User: The target is a response regulatory domain-containing protein from Bacteroidales, possibly just one domain of it, and the binder is a nanobody.

Target sequence: MEAAPNWSGKIILVVEDDKFTSFIIQNFLQKTQATIYSASNGEQAVELALKHQPDVILMDIKMPGISGIEATQRIREYMPNTIIIAQTAFVSETDKANAINAGCNEFITKPLSSEKVLGTIARYL

Starting nanobody: QVQLVESGGGLVQAGGSLRLSCAASGSLPSDNIMGWYRQAPGKQRELVAAINDLGNTLYADSVKGRFTLSRDNAKNTVYLQMNSLKPEDTAVYYCNVFNDEMYWGQGTQVTVSS

In silico complex, binder last:
């Protein structure tokens, strides 16, 4: 694996309702020097996005309560340029269209790896 | 390529304590996550605790305050101290290591009698 990128001064919001998956993603990011915020549901994702103005949001699409799609739509009302990367188990044409229409910039398919997560974010930072 | 050896399971009365150990051997990068899952009969395997190489920990809500996970990086070994055990803690406990893939131990039975 290549050395971790240096994202000092960047803010990344991780949105994931599964605690271990969130822990894994934060572990992938721990050596990048980015400031990491974590949300466990869509309502918290909207709150933290507006409060902290992240450079990148990793958005789990399928969550209880408001979905990542709805959270993305709400965030886009105020933050048209923030990079929002969807994470999903399936990438059907319908799921891709819904995420793009909501305002996601890209997708990462599960299972996640450090290569997928860091590599995808690096294209936007 | 990663081998996990659990120990320390057994039978204990409610309110008692057990300490589980898991040693990882084989080719394993240092930035792994180690931890424990458990599975009771008829239930899905669930996370108990995880710890990364920097000592950051995660606990399931059901075990917070009762279980403590610690790690010896030199030995690639994790220890789960389980205090104030309850009958609902009865399960097969599986050590796991994550480094882009999940590796699992064979499991050790923990039985908590009332």
């Amino acid at each position: 694996m290549e050395a971790a990128p240096n994202w000092s001064g960047k803010i990344i919001l991780v949105v994931e309702d599964d605690k271990f998956t969130s822990f894994i993603i934060q572990n992938f990011l721990q050596k990048t020097q980015a400031t990491i915020y974590s949300a466990s549901n869509g309502e918290q994702a909207v709150e933290l996005a507006l409060k902290h103005q992240p450079d990148v949001i990793l958005m789990d699409i399928k969550m209880p309560g408001i979905s990542g799609i709805e959270a993305t739509q709400r965030i886009r009302e105020y933050m048209p340029n923030t990079i929002i990367i969807a994470q999903t188990a399936f990438v059907s044409e319908t799921d891709k269209a819904n995420a793009i229409n909501a305002g996601c910039n890209e997708f990462i398919t599960k299972p996640l790896s450090s290569e997928k997560v860091l590599g995808t974010i690096a294209r936007y930072l | 390529q990663v081998q996990l050896v659990e120990s320390g399971g057994g039978l204990v009365q409610a309110g008692g304590s057990l300490r589980l150990s898991c040693a990882a051997s084989g080719s394993l990068p240092s930035d792994n996550i180690m931890g424990w899952y458990r599975q009771a009969p008829g239930k899905q395997r669930e996370l108990v605790a995880a710890i990364n190489d920097l000592g950051n920990t995660l606990y399931a809500d059901s075990v917070k305050g009762r279980f403590t996970l610690s790690r010896d990086n030199a030995k690639n070994t994790v220890y789960l101290q389980m205090n104030s055990l309850k009958p609902e803690d009865t399960a097969v406990y599986y050590c796991n290591v994550f480094n882009d893939e999940m590796y699992w131990g064979q499991g050790t039975q923990v039985t908590v009698s009332s």

Where does the nanobody sit?

Reply: The site is mostly helical. The target's F20, F23, I24 and F28 form a hydrophobic patch, bordered by K19, N27, Q30, K31 and the stretch from P111 to S114. Numbering runs sequentially along each chain, without an antibody scheme. All structures and binding outcomes here are computed, not measured in a lab.

User: Does the L54D change enhance binding to the target?

Reply: No, predicted binding is essentially unaltered. In the nanobody's CDR2, L54 rests against the target's Q30. Aspartate instead hydrogen-bonds to Q30 and forms a salt bridge with target K31, while the backbone of binder D31 gains a hydrogen bond to target N27. Polar contacts suit this rim, but may only repay the lost packing. The starting design remains the baseline, the best so far, on which each change is made.

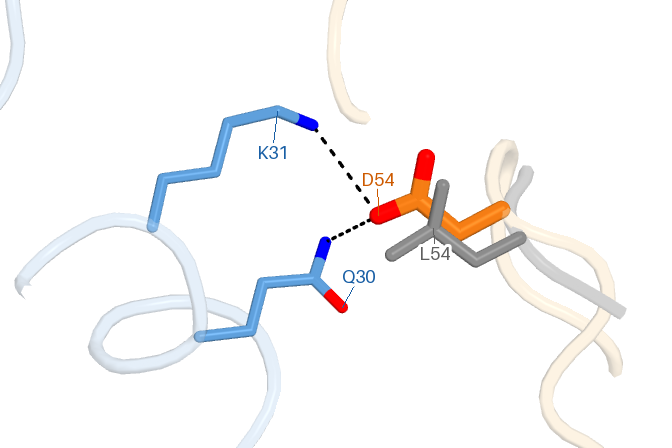
L54D is shown beside target Q30 and K31, with the old side chain gray, the new one orange and target residues blue. Only one of the repeated predictions is pictured each time, with dashes for its possible hydrogen bonds; the discussion ignores those that don't recur across predictions.

User: Is binding gained or reduced with I33V?

Reply: Neither; the prediction is about the same. This CDR1 isoleucine lies against target F20, F23, I24 and N27, and the smaller valine reaches them all, so the extra carbon seems dispensable. The hydrogen bond from binder D31 to target N27 appears here too.

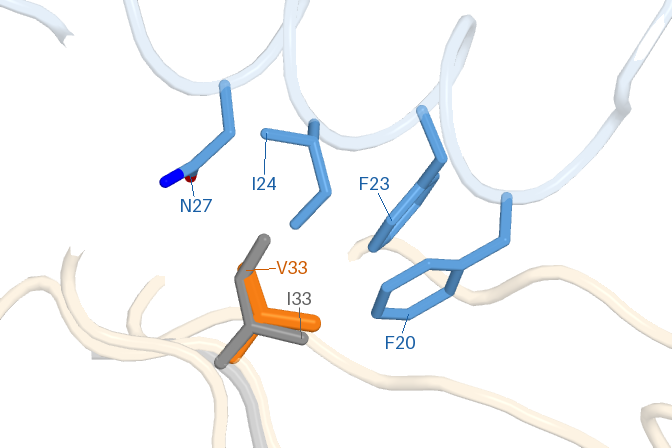
I33V is shown with target F20, F23, I24 and N27.

User: With M102I, does the binder become less sticky?

Reply: No, it is predicted to be about equally sticky. M102 in CDR3 touches target F20, whereas isoleucine finds no lasting contact, and binder N52 also slips off target F23. Neither contact appears essential.

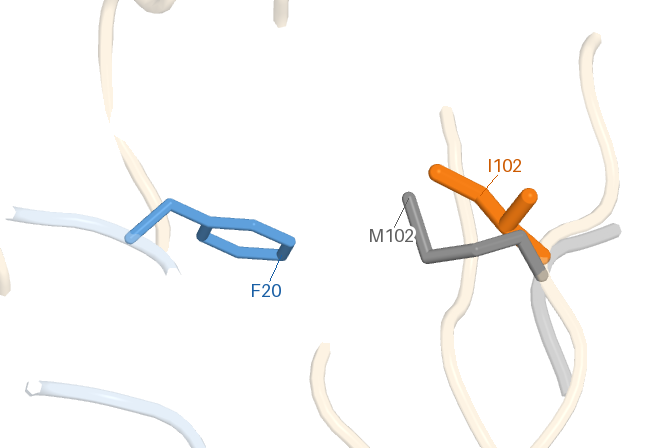
M102I is shown with target F20.

User: Should I expect L58R to boost binding?

Reply: No, expect a large decline. L58 in CDR2 lies against target K19, F20 and F23, and with arginine the model cannot place the nanobody reliably. A positive charge probably sits poorly beside a lysine and aromatic rings.

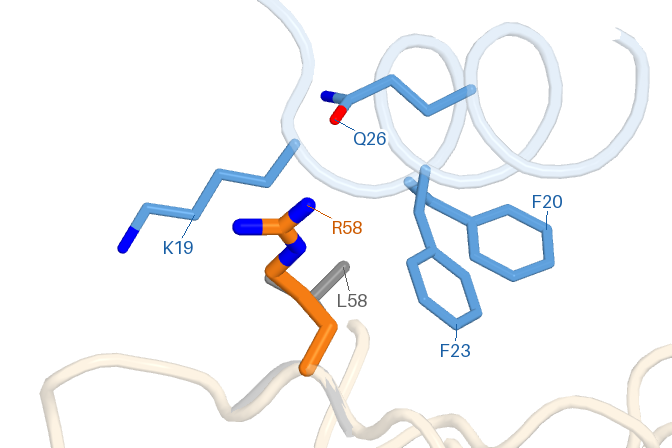
L58R is shown with target K19, F20, F23 and Q26.

User: What's the binding outcome of I33F, T57M and L58M together?

Reply: A large predicted reduction, with no dependable binding geometry. Binder I33 and L58 both sit on the hydrophobic patch in the baseline, while T57 only grazes target F23. Phenylalanine might crowd position 33, but the blame cannot be assigned to any one change.

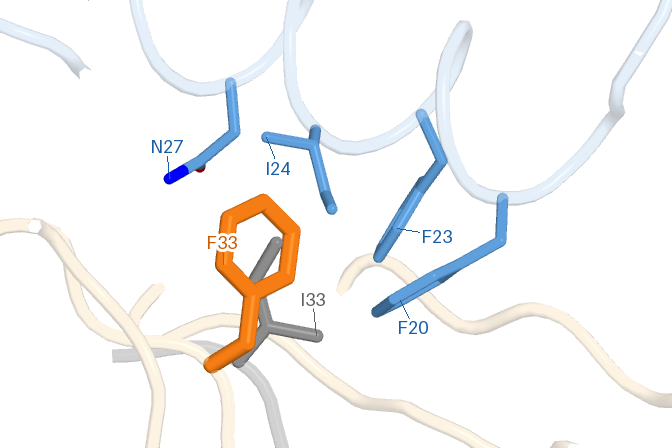
I33F is shown with target F20, F23, I24 and N27.

User: Does L58D enhance binding?

Reply: No, it greatly reduces predicted binding, and the complex is again uncertain. Aspartate could in principle pair with target K19, yet it fares as badly as arginine. That suggests the trouble is putting either charge where leucine meets the target's phenylalanines.

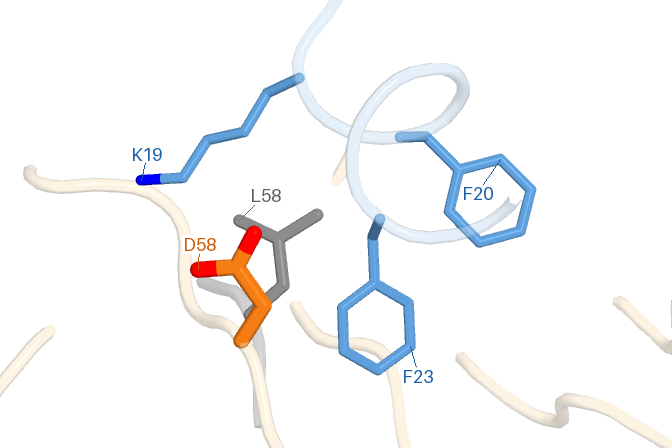
L58D is shown with target K19, F20 and F23.

User: Is binding gained or reduced with N56H?

Reply: Neither; it's about unchanged in the prediction. Asparagine and histidine at this CDR2 position both just brush target F23 and Q30, so the swap probably has little to act on.

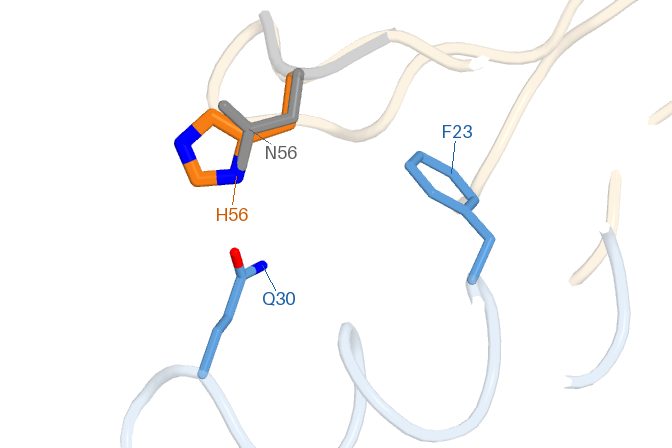
N56H is shown with target F23 and Q30.

User: Does L58Q make the binder less sticky?

Reply: Yes, it is predicted to be less sticky, though the drop is smaller than with arginine or aspartate. Glutamine keeps leucine's contacts with target K19 and F23 but loses F20. A neutral polar group seems easier to accommodate than a charge, while still falling short of a hydrocarbon.

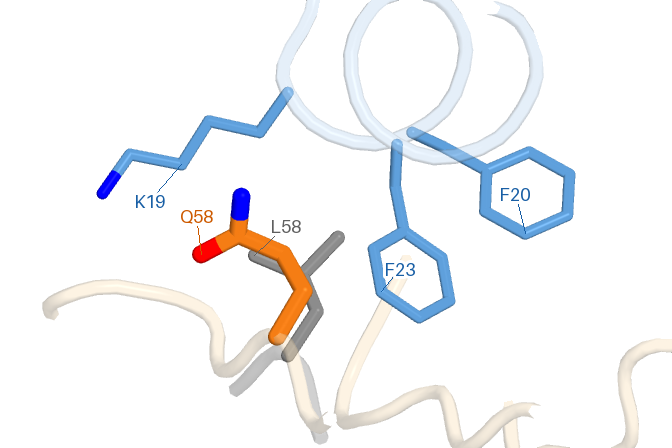
L58Q is shown with target K19, F20 and F23.

User: Should I expect a boost from I51F?

Reply: No, expect a decline. Either side chain at this CDR2 position only skims target F23, but its binder neighbors A50 and N52 now lose their packing on that ring. N52 gains packing on target N27, and binder D31 forms a salt bridge with target K31. The bulkier residue may shift the loop away from F23, at a cost those gains don't cover.

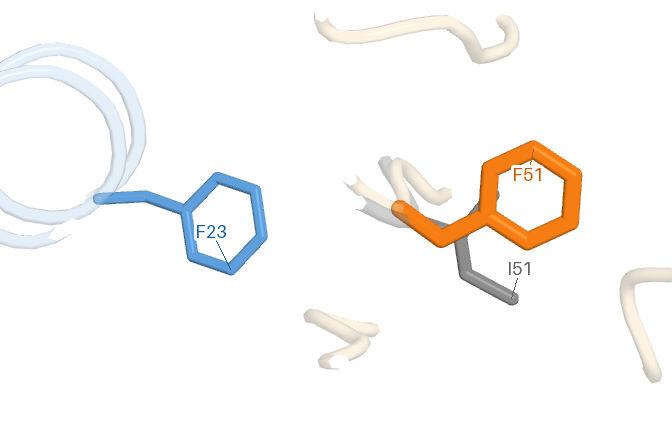
I51F is shown with target F23.

User: What's the outcome of combining N52Y, D53T and N56V?

Reply: A large reduction is predicted, and the nanobody has no trustworthy placement. In the baseline, binder N52 touches target F23 and hydrogen-bonds to N27 and Q30, while binder D53 and N56 are peripheral. Losing those bonds is a plausible cause, but none of these changes is tested alone.

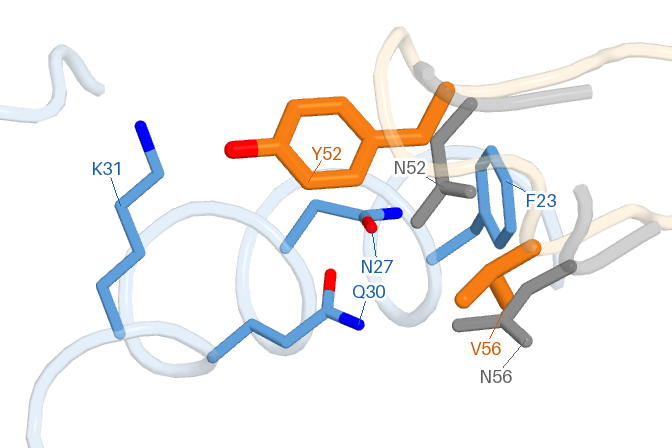
N52Y and N56V are shown with target F23, N27, Q30 and K31.

User: Does F98W enhance binding?

Reply: No, modelled binding is about level. F98 in CDR3 contacts target I24 and F28, and tryptophan adds F20. However, binder D100 loses its contact with target S113 and its hydrogen bond to the S114 backbone, so gain and loss may cancel.

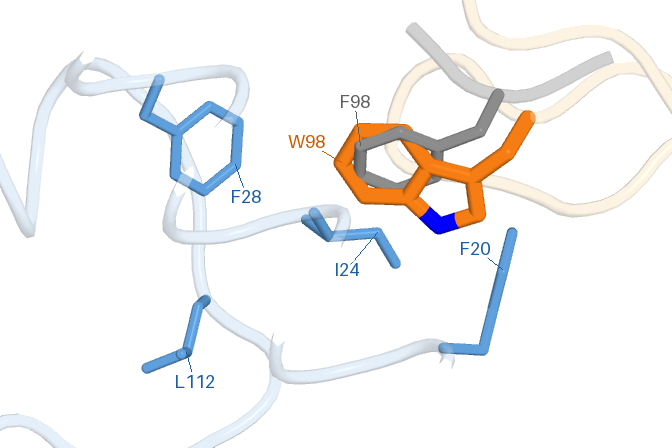
F98W is shown with target F20, I24, F28 and L112.

User: Is binding gained or reduced with L58K?

Reply: Greatly reduced in the prediction, with no reliable arrangement of the chains. Lysine brings a charge to leucine's spot against target K19, F20 and F23, and the result fits a preference for a nonpolar side chain. The baseline is still the starting design.

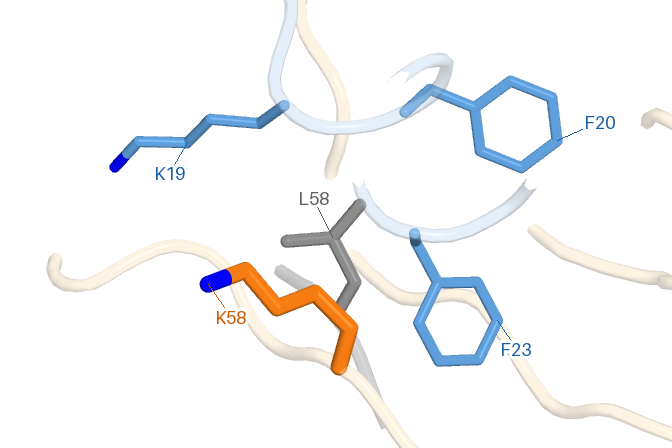
L58K is shown with target K19, F20 and F23.

User: With P29S, I33V and L54D together, does the binder become less sticky?

Reply: No, it is predicted to become stickier, and this design is the new baseline. Binder V33 keeps isoleucine's contacts, D54 trades packing for a hydrogen bond to target Q30 and a salt bridge to K31, and binder D31's backbone bonds to target N27. Position 29 in CDR1 makes no persistent contact as proline or serine. Since I33V and L54D are each neutral alone, the gain could come from P29S or from the combination; the contacts don't settle it.

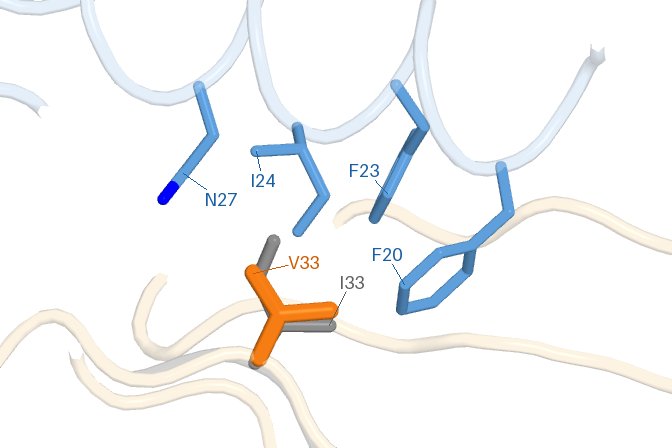
I33V is shown with target F20, F23, I24 and N27.

User: Should I expect D31Y, D54E and F98L together to boost binding?

Reply: No, expect a decline from the new baseline. Binder Y31 keeps its backbone bond to target N27 and adds packing on F28, K31 and S114. Binder S30 gains a backbone bond to target K31, and binder L58 picks up target F20. But binder E54 holds only target Q30, losing the salt bridge. Leucine at 98 reaches only target I24, where phenylalanine in this baseline also covers F20 and F28, and binder V33 and Y37 lose F20 too. Thinner coverage of the patch may outweigh the gains, though no single change is isolated.

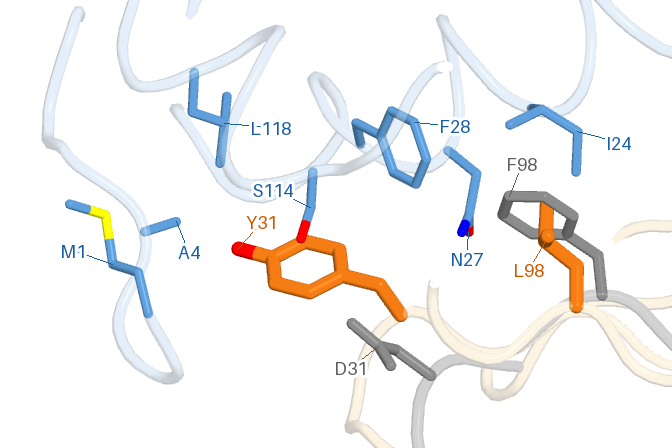
D31Y and F98L are shown with target M1, A4, I24, N27, F28, S114 and L118.

User: What's the binding outcome of F98Y?

Reply: A predicted improvement, so Y98 joins the baseline. Tyrosine keeps phenylalanine's contacts with target F20 and I24, gives up F28, and hydrogen-bonds to the backbone of target L112. Its hydroxyl probably anchors the ring at the patch's edge, with a bond not seen for tryptophan.

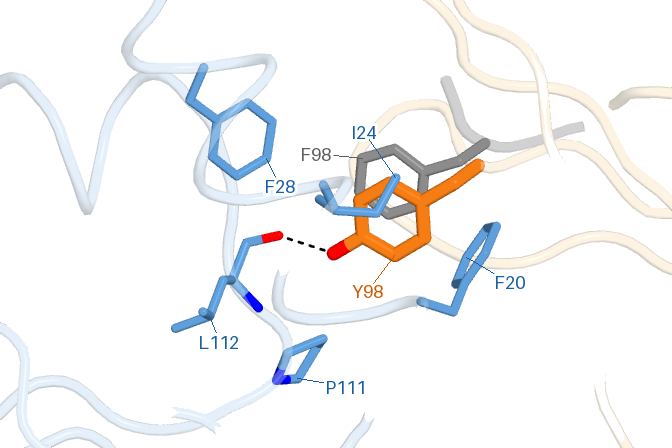
F98Y is shown with target F20, I24, F28, P111 and L112.

User: Does D53N enhance binding?

Reply: Yes, it enhances predicted binding and is carried forward. D53 in CDR2 only brushes target N27, Q30 and K31, and asparagine has no consistent contact, while binder D31 gains packing on target F28. Removing a charge next to binder D54 might help the loop settle, but the contacts don't clearly explain the gain.

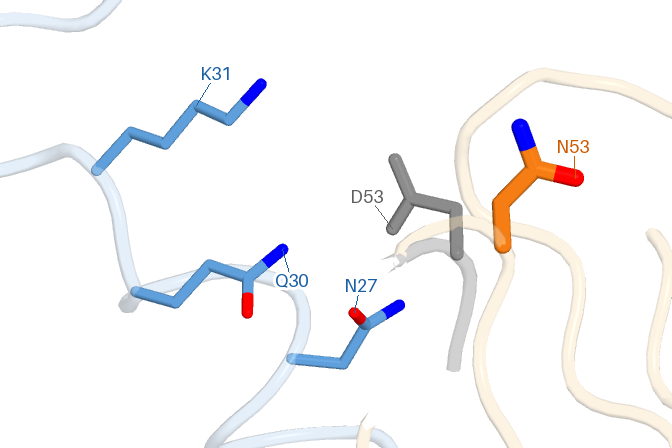
D53N is shown with target N27, Q30 and K31.

User: Which design is best overall?

Reply: The one carrying P29S, I33V, D53N, L54D and F98Y. Its predicted binding is far better than the start's, and its interface is modelled with confidence.

Final nanobody: QVQLVESGGGLVQAGGSLRLSCAASGSLSSDNVMGWYRQAPGKQRELVAAINNDGNTLYADSVKGRFTLSRDNAKNTVYLQMNSLKPEDTAVYYCNVYNDEMYWGQGTQVTVSS

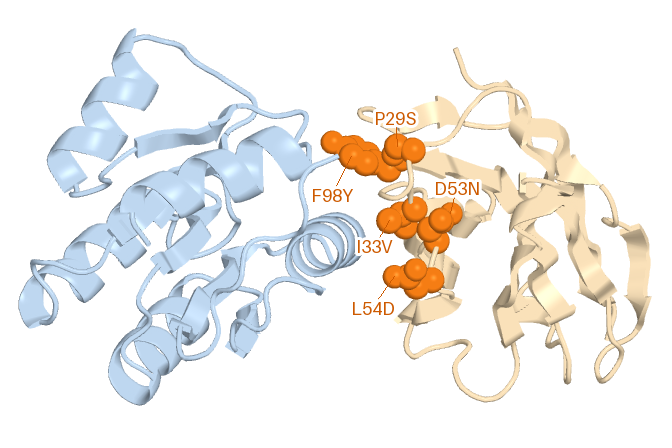
The final complex is shown with the target pale blue, the binder pale orange and side chains that differ from the start as orange spheres.

User: So what does this target want from a binder?

Reply: The predictions favor nonpolar coverage of target F20, F23 and I24, with hydrogen bonds around it. On the binder, that means valine or isoleucine at 33, leucine at 58 and an aromatic ring at 98, preferably tyrosine, which reaches the target's L112 backbone. Binder Y37, L47 and A50 add to the cover on target F20, as does M102, which appears replaceable.

At the rim, the favored design bonds to target N27 and Q30 through binder N52, D54 and the D31 backbone, with neutral asparagine at 53. The salt bridge from binder D54 to target K31 is absent from the final model, so it seems optional.

The predictions argue against charged or polar side chains at binder position 58, and against phenylalanine at 51. They also suggest caution with large rings at 33 or 52 and with leucine at 98, though those appear only alongside other changes.